User: What surface does this minibinder cover on the HIT domain of Drosophila NitFhit, the nitrilase and fragile histidine triad fusion protein?

Target: DRPFATNIVDKRTIFYESEHCFAFTNLRCVVKGHVLVSTKRVTPRLCGLDCAEMADMFTTVCLVQRLLEKIYQTTSATVTVQDGAQAGQTVPHVHFHIMPRRLGDFGH

Starting binder: QKNKFRFVFYDIDDEDYKKAAKAQEKFQKTGDPKEFLKLLEKYKKKHPKRIKFKSKLFKAYLKIQ

Here is the predicted structure of the unmutated complex.
């Protein structure tokens, strides 16, 4: 299992690891294609990553985005980070949200 | 140098985990995915929700290489 701030990510949900990052999903979110990419090092803020971590993170995010676009048959994705509690970060550990997107999947 | 896809297999028993790890290692060394794909299809019967998604991810990975 991998730490995610004070939480433990169930290793069964992890599908990819790089040198500094891991990608995982919630089984409920698989239908929507919502995937997370987190740093292995427990650190709360995006700007606290070093250069190697930043490069590895965005390489991993891009790879995961391409996989999801292929699986969900689209050419677009939302990639977001909520950096800090006031931005809605509920787990104080750097992680990106990746979701494949289609026209009309945003509600009116 | 290849940037290796690291598929994680924690949702299967220990013996199947060892086989999957070996098959992934073979794919990483040789580029031949056949043994790993065969194991993924086998494991889908045991854990269809978990392995089905990982199988889709690996197949997508092969397509973008």
């Amino acid at each position: 299992d991998r730490p995610f701030a004070t939480n433990i990510v169930d290793k069964r949900t992890i599908f990819y690891e790089s040198e500094h990052c891991f990608a995982f999903t919630n089984l409920r979110c698989v239908v929507k294609g919502h995937v997370l990419v987190s740093t292995k090092r427990v650190t709360p803020r995006l700007c606290g990553l070093d250069c190697a971590e930043m490069a590895d993170m965005f390489t991993t995010v891009c790879l995961v985005q391409r996989l999801l676009e292929k699986i969900y048959q689209t050419t677009s994705a939302t990639v977001t980070v909520q950096d800090g509690a006031q931005a809605g970060q509920t787990v104080p550990h750097v992680h990106f949200h990746i979701m494949p997107r289609r026209l009309g999947d945003f509600g009116h | 140098q290849k940037n290796k896809f690291r598929f994680v297999f924690y949702d299967i028993d220990d013996e199947d985990y060892k086989k999957a790890a070996k098959a992934q290692e073979k794919f990483q060394k040789t580029g031949d995915p056949k043994e790993f794909l065969k194991l993924l299809e086998k494991y889908k019967k045991k854990h269809p929700k978990r392995i089905k998604f990982k199988s889709k991810l690996f197949k997508a990975y092969l397509k973008i290489q």

Advisor: It covers an exposed strand and the largely hydrophobic helix face beside it. A binder loop follows the target strand, Phe15 to Glu17, while binder helix 3 lies across target Phe15, Leu63, Leu67 and Ile71. All structures and outcomes here are computed, not measured. Each trial builds on the best design so far, called the reference, and replacements are always in the binder.

User: What happens with Tyr10→Gln and Leu57→Phe?

Advisor: Loop residue Tyr10 touches target Lys11, and Leu57 in helix 3 meets target Phe15, Leu67 and Ile71. Predicted binding is unchanged, so the reference stays. Both positions keep their partners, and the ring also reaches target Tyr16 and Val64, suggesting room for extra bulk.

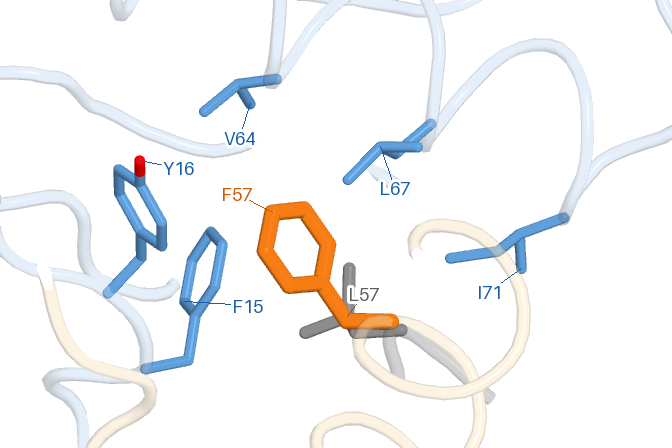
Leu57→Phe, old side chain gray and new orange, with target Phe15, Tyr16, Val64, Leu67 and Ile71 in blue. Throughout, dashed lines are the polar contacts of just the one model drawn; the text counts only contacts that most of the models share.

User: And Asn3→Leu with Ala60→Gln?

Advisor: Asn3 in the loop has no steady partner, while Ala60 in helix 3 nestles against target Leu67, Lys70 and Ile71. The modelled interface deteriorates sharply, and the pair is dropped. The binder cannot be placed reliably, perhaps because glutamine is too large for alanine's niche.

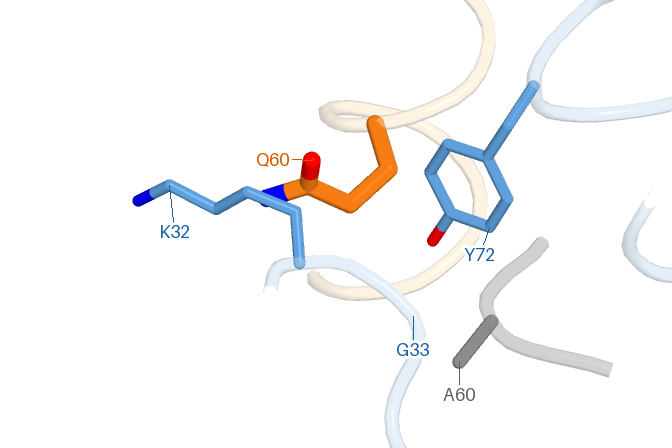
Ala60→Gln, with the old binder overlaid on the new placement, near target Lys32, Gly33 and Tyr72.

User: What about Phe5→Trp and Arg6→Phe?

Advisor: In the loop, Phe5 rests on target Tyr16, and Arg6 pairs backbones with target Glu17. Predicted affinity holds steady, and neither is kept. Trp5 takes over the backbone bond while Phe6 meets target Tyr16, Leu63 and Leu67, so the loop apparently adapts by sliding.

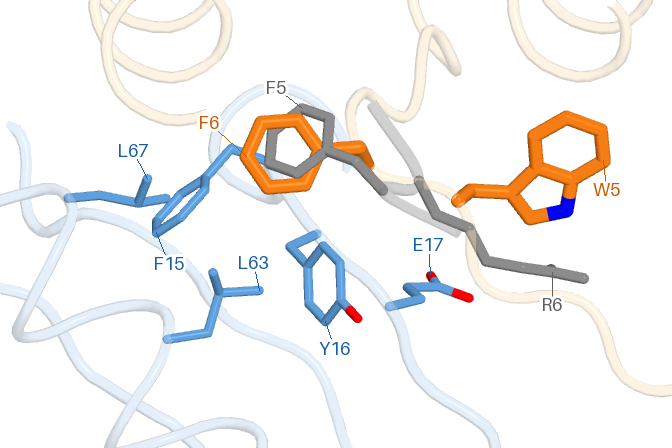
Phe5→Trp and Arg6→Phe beside target Tyr16, Glu17, Leu63 and Leu67.

User: Phe5→Arg with Arg50→Lys?

Advisor: Phe5 touches target Tyr16, and Arg50 in helix 3 sits against target Leu27 and the like-charged Arg12. Predicted affinity increases greatly, making this the reference. Arg5 forms a salt bridge with target Asp56 and hydrogen bonds with Tyr16 and Thr60, while Lys50 has no steady contact. Both the polar network and relief of repulsion may contribute.

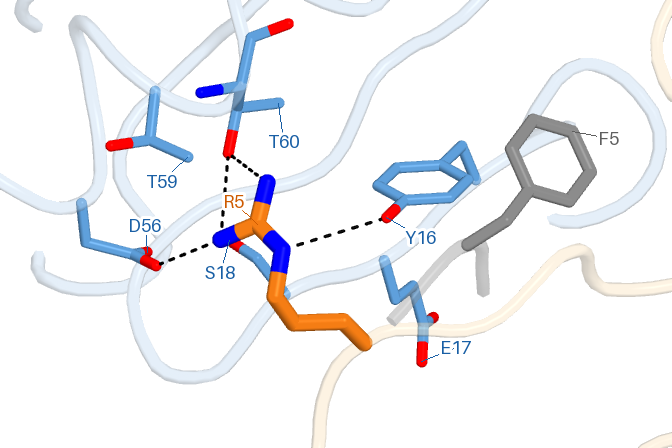
Phe5→Arg, with the old binder overlaid, among target Tyr16, Asp56 and Thr60.

User: How do Lys4→Gly and Phe53→Leu fare?

Advisor: Loop residue Lys4 pairs backbones with target Glu19, and Phe53 in helix 3 covers target Phe15 and Thr25. Predicted binding is reduced, so the reference stands. Gly4 retains the backbone bond, but Leu53 only grazes the target, making the lost ring the likelier cause.

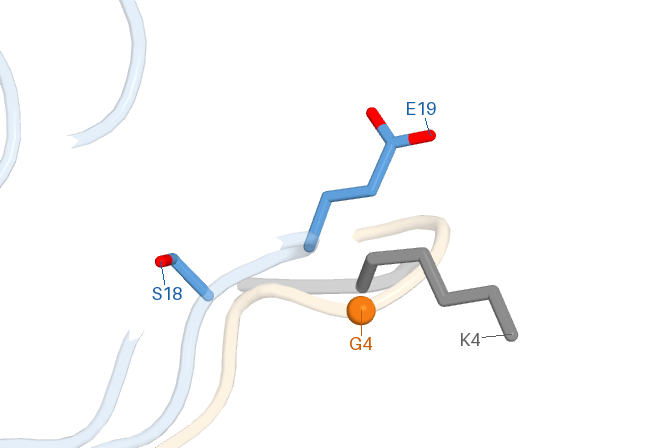
Lys4→Gly beside target Ser18 and Glu19.

User: And Arg5→His with Lys54→Met?

Advisor: Arg5 links target Tyr16, Asp56 and Thr60, while Lys54 in helix 3 leans on target Phe15. The pair is predicted to destabilize the complex strongly and is discarded. Met54 preserves its contact, but His5 holds only target Tyr16, probably being too short and too weakly charged for the salt bridge.

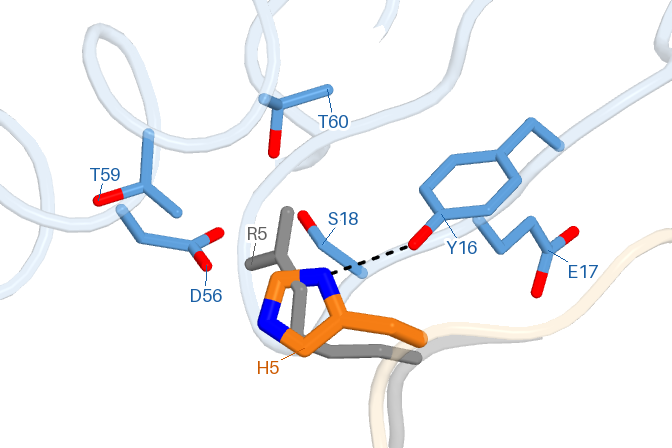
Arg5→His with target Tyr16, Asp56 and Thr60.

User: What of Arg5→Gln and Ala60→Ile?

Advisor: Arg5 holds that polar network, and Ala60 faces target Leu67, Lys70 and Ile71. Predicted affinity decreases steeply, and neither is kept. No dependable binding arrangement emerges; lost charge, crowding at the helix or both could be responsible.

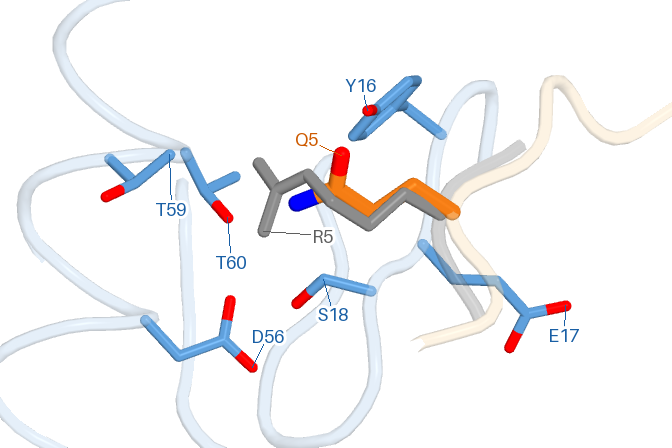
Arg5→Gln with target Tyr16, Asp56 and Thr60.

User: Arg6→Lys and Val8→Leu?

Advisor: Arg6 now makes a salt bridge with target Glu17, while loop residue Val8 lies along target Ile14 to Glu17, pairing backbones with Phe15. The trial is predicted to be very harmful, leaving the reference in place. The binder's position becomes uncertain, suggesting that even conservative changes of shape can upset this pairing.

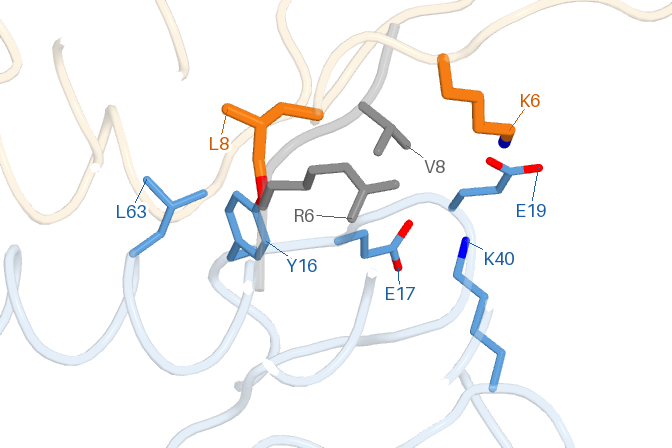
Arg6→Lys and Val8→Leu, with the old binder overlaid, near target Tyr16, Glu17 and Glu19.

User: What do Asp14→Glu, Lys54→Leu and Lys56→Glu do?

Advisor: Asp14 in helix 1 has no steady partner; in helix 3, Lys54 touches target Phe15 and Lys56 target Ile71. The set is predicted to be harmless but is not adopted. Both contacts survive, so they seem not to require positive charge.

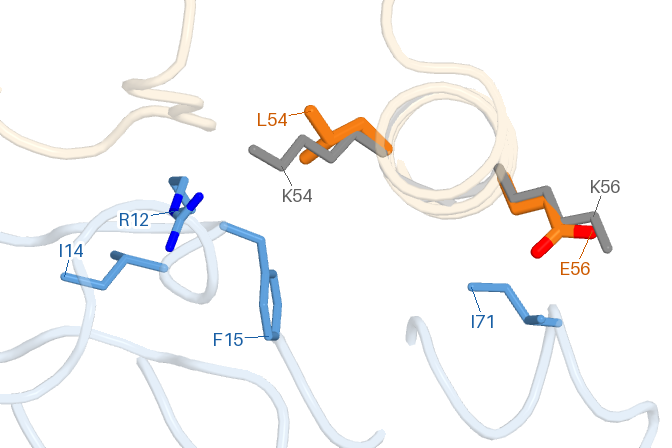
Lys54→Leu and Lys56→Glu with target Phe15 and Ile71.

User: And Ile51→Leu with Lys63→Ala?

Advisor: Both lie in helix 3, where Ile51 makes no lasting contact and Lys63 meets target Lys70. The modelled interface improves slightly, giving a new reference. Leu51 remains unengaged, and Ala63 keeps the contact, possibly with less charge repulsion.

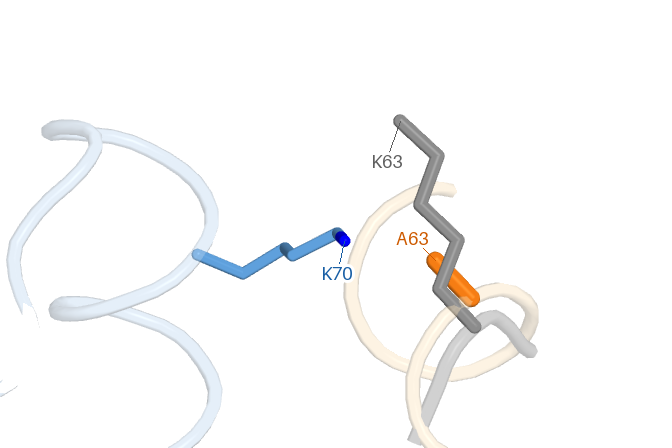
Lys63→Ala beside target Lys70.

User: How about Arg5→Val and Phe7→Met?

Advisor: Arg5 bridges to target Asp56, and loop residue Phe7 contacts target Tyr16 and Leu67. Predicted binding is greatly reduced, and both are dropped. Valine cannot make arginine's polar bonds, Met7 merely brushes the strand, and binder Val8 loses its backbone bond. Either replacement may loosen the loop.

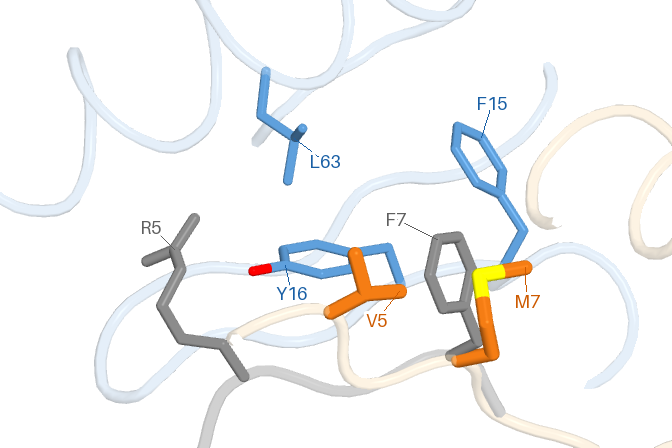
Arg5→Val and Phe7→Met, with the old binder overlaid, near target Phe15, Tyr16 and Leu63.

User: Phe53→Ser with Ala60→Trp?

Advisor: Phe53 touches target Phe15, Thr25 and Leu68, while Ala60 sits against the target helix. The modelled interface deteriorates severely, so the reference stays. The binder shifts, Ser53 loses contact, and Trp60 reaches target Phe15 and Thr25. Bulk at position 60 is again suspect, though never tested alone.

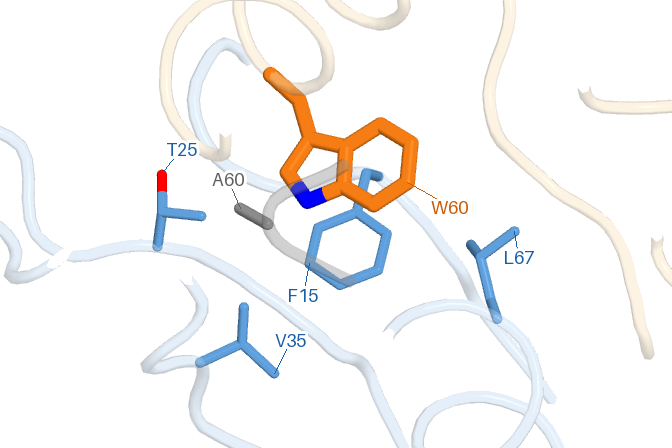
Ala60→Trp, with the old binder overlaid, among target Phe15, Thr25, Val35 and Leu67.

User: What follows from Val8→Ile and Lys54→Glu?

Advisor: Val8 lines the target strand, and Lys54 touches target Phe15 and bonds to the backbone of Ile14. Predicted affinity decreases sharply, and neither is retained. Ile8 keeps valine's contacts, whereas Glu54 loses the bond and most of its contact. Glutamate cannot donate that hydrogen bond and may suit the neighboring ring poorly.

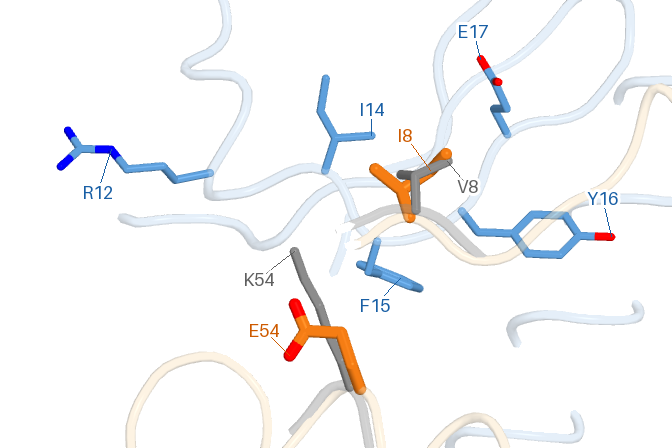
Val8→Ile and Lys54→Glu along target Ile14, Phe15, Tyr16 and Glu17.

User: And Asn3→His with Lys4→Asn?

Advisor: Asn3 is unengaged, and Lys4 here only skims target Glu17 to Glu19. Predicted binding is unchanged, as is the reference. Asn4 pairs backbones with target Glu19, which should need no particular side chain.

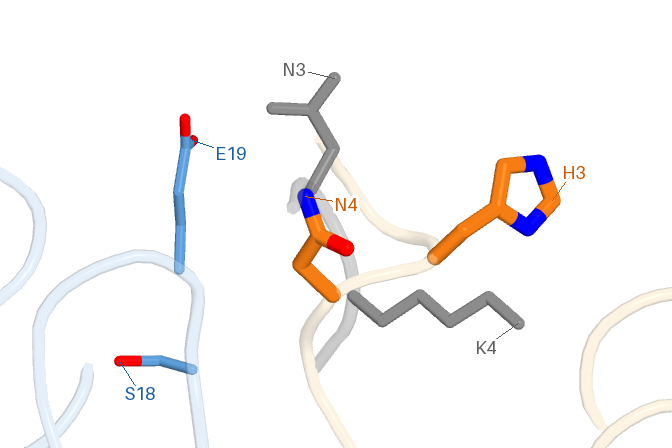
Asn3→His and Lys4→Asn near target Ser18 and Glu19.

User: What about Ile12→Leu, Glu15→Lys and Tyr61→Phe?

Advisor: Ile12 in the loop and Glu15 in helix 1 lack steady partners; Tyr61 in helix 3 rests on target Leu63 and Leu67. The set is predicted to stabilize the complex and becomes the reference. The contacts stay the same and do not explain the gain, though shedding a hydroxyl beside leucines may help.

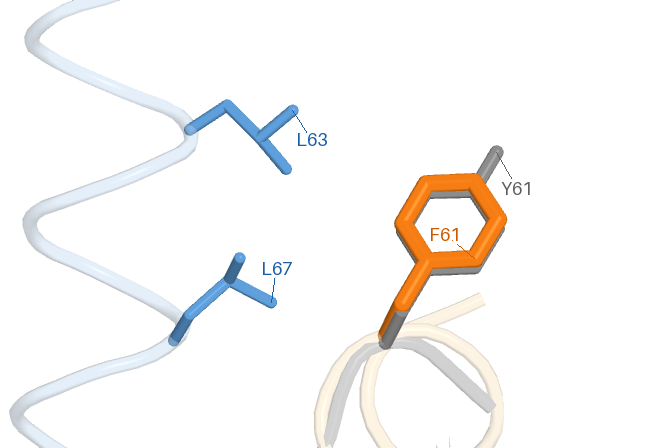
Tyr61→Phe against target Leu63 and Leu67.

User: Asp11→Gly, Asp13→Glu and Gln28→Phe?

Advisor: Loop residue Asp11 touches target Arg12, while nearby Asp13 and Gln28 in helix 1 have no regular contact. The replacements are predicted to be harmless and are not kept. Gly11 scarcely reaches target Arg12, suggesting that this contact matters little.

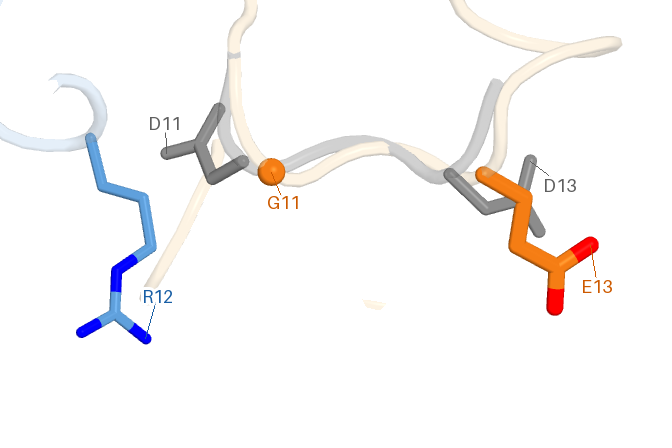
Asp11→Gly and Asp13→Glu near target Arg12.

User: And Lys4→Gly with Lys54→Leu?

Advisor: Lys4 pairs with target Glu19, and Lys54 touches target Phe15 while bonding to the backbones of Arg12 and Ile14. Predicted affinity stays level, and the reference holds. Gly4 keeps the pairing, and Leu54 still meets the ring, so lysine's hydrogen bonds appear dispensable. This also points to Phe53→Leu as the cause of the earlier loss with Gly4.

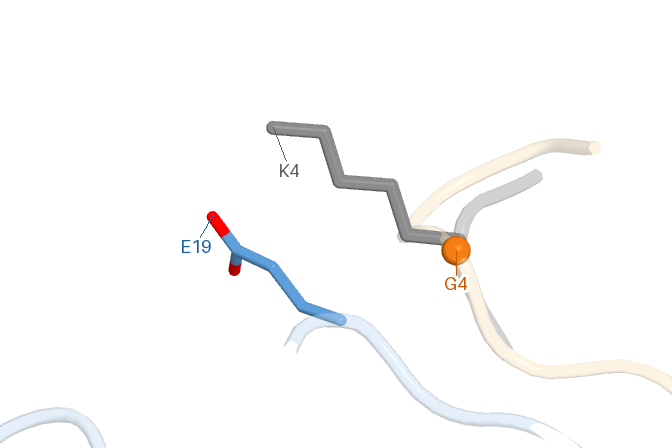
Lys4→Gly beside target Glu19.

User: Which design is best overall?

Advisor: It carries Phe5→Arg, Ile12→Leu, Glu15→Lys, Arg50→Lys, Ile51→Leu, Tyr61→Phe and Lys63→Ala, and its predicted binding is greatly improved over the start.

Final binder: QKNKRRFVFYDLDDKDYKKAAKAQEKFQKTGDPKEFLKLLEKYKKKHPKKLKFKSKLFKAFLAIQ

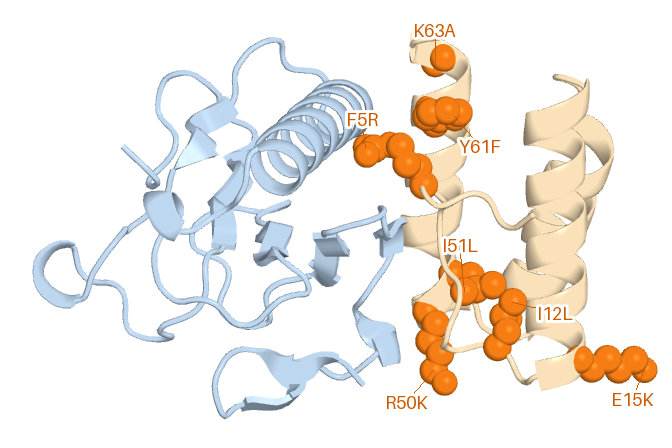
The final complex, target pale blue and binder pale orange, with side chains that differ from the start as orange spheres.

User: What does this target want from a binder?

Advisor: The predictions favor a loop paired with the target strand, with arginine at binder position 5 reaching target Asp56, Thr60 and Tyr16, followed by binder Arg6, Phe7 and Val8. On helix 3 they favor aromatic rings at 53 and 61, a hydrophobic side chain at 57 and little alanine at 60, together covering target Phe15, Leu63, Leu67 and Ile71. Binder positions 4, 11 and 56 look tolerant, and 54 accepts lysine or leucine.

Because replacements came in groups, individual roles remain inferences. Still, the predictions argue against losing the binder's Arg5 or Phe53, enlarging Ala60, reshaping positions 6 to 8, or placing glutamate at 54.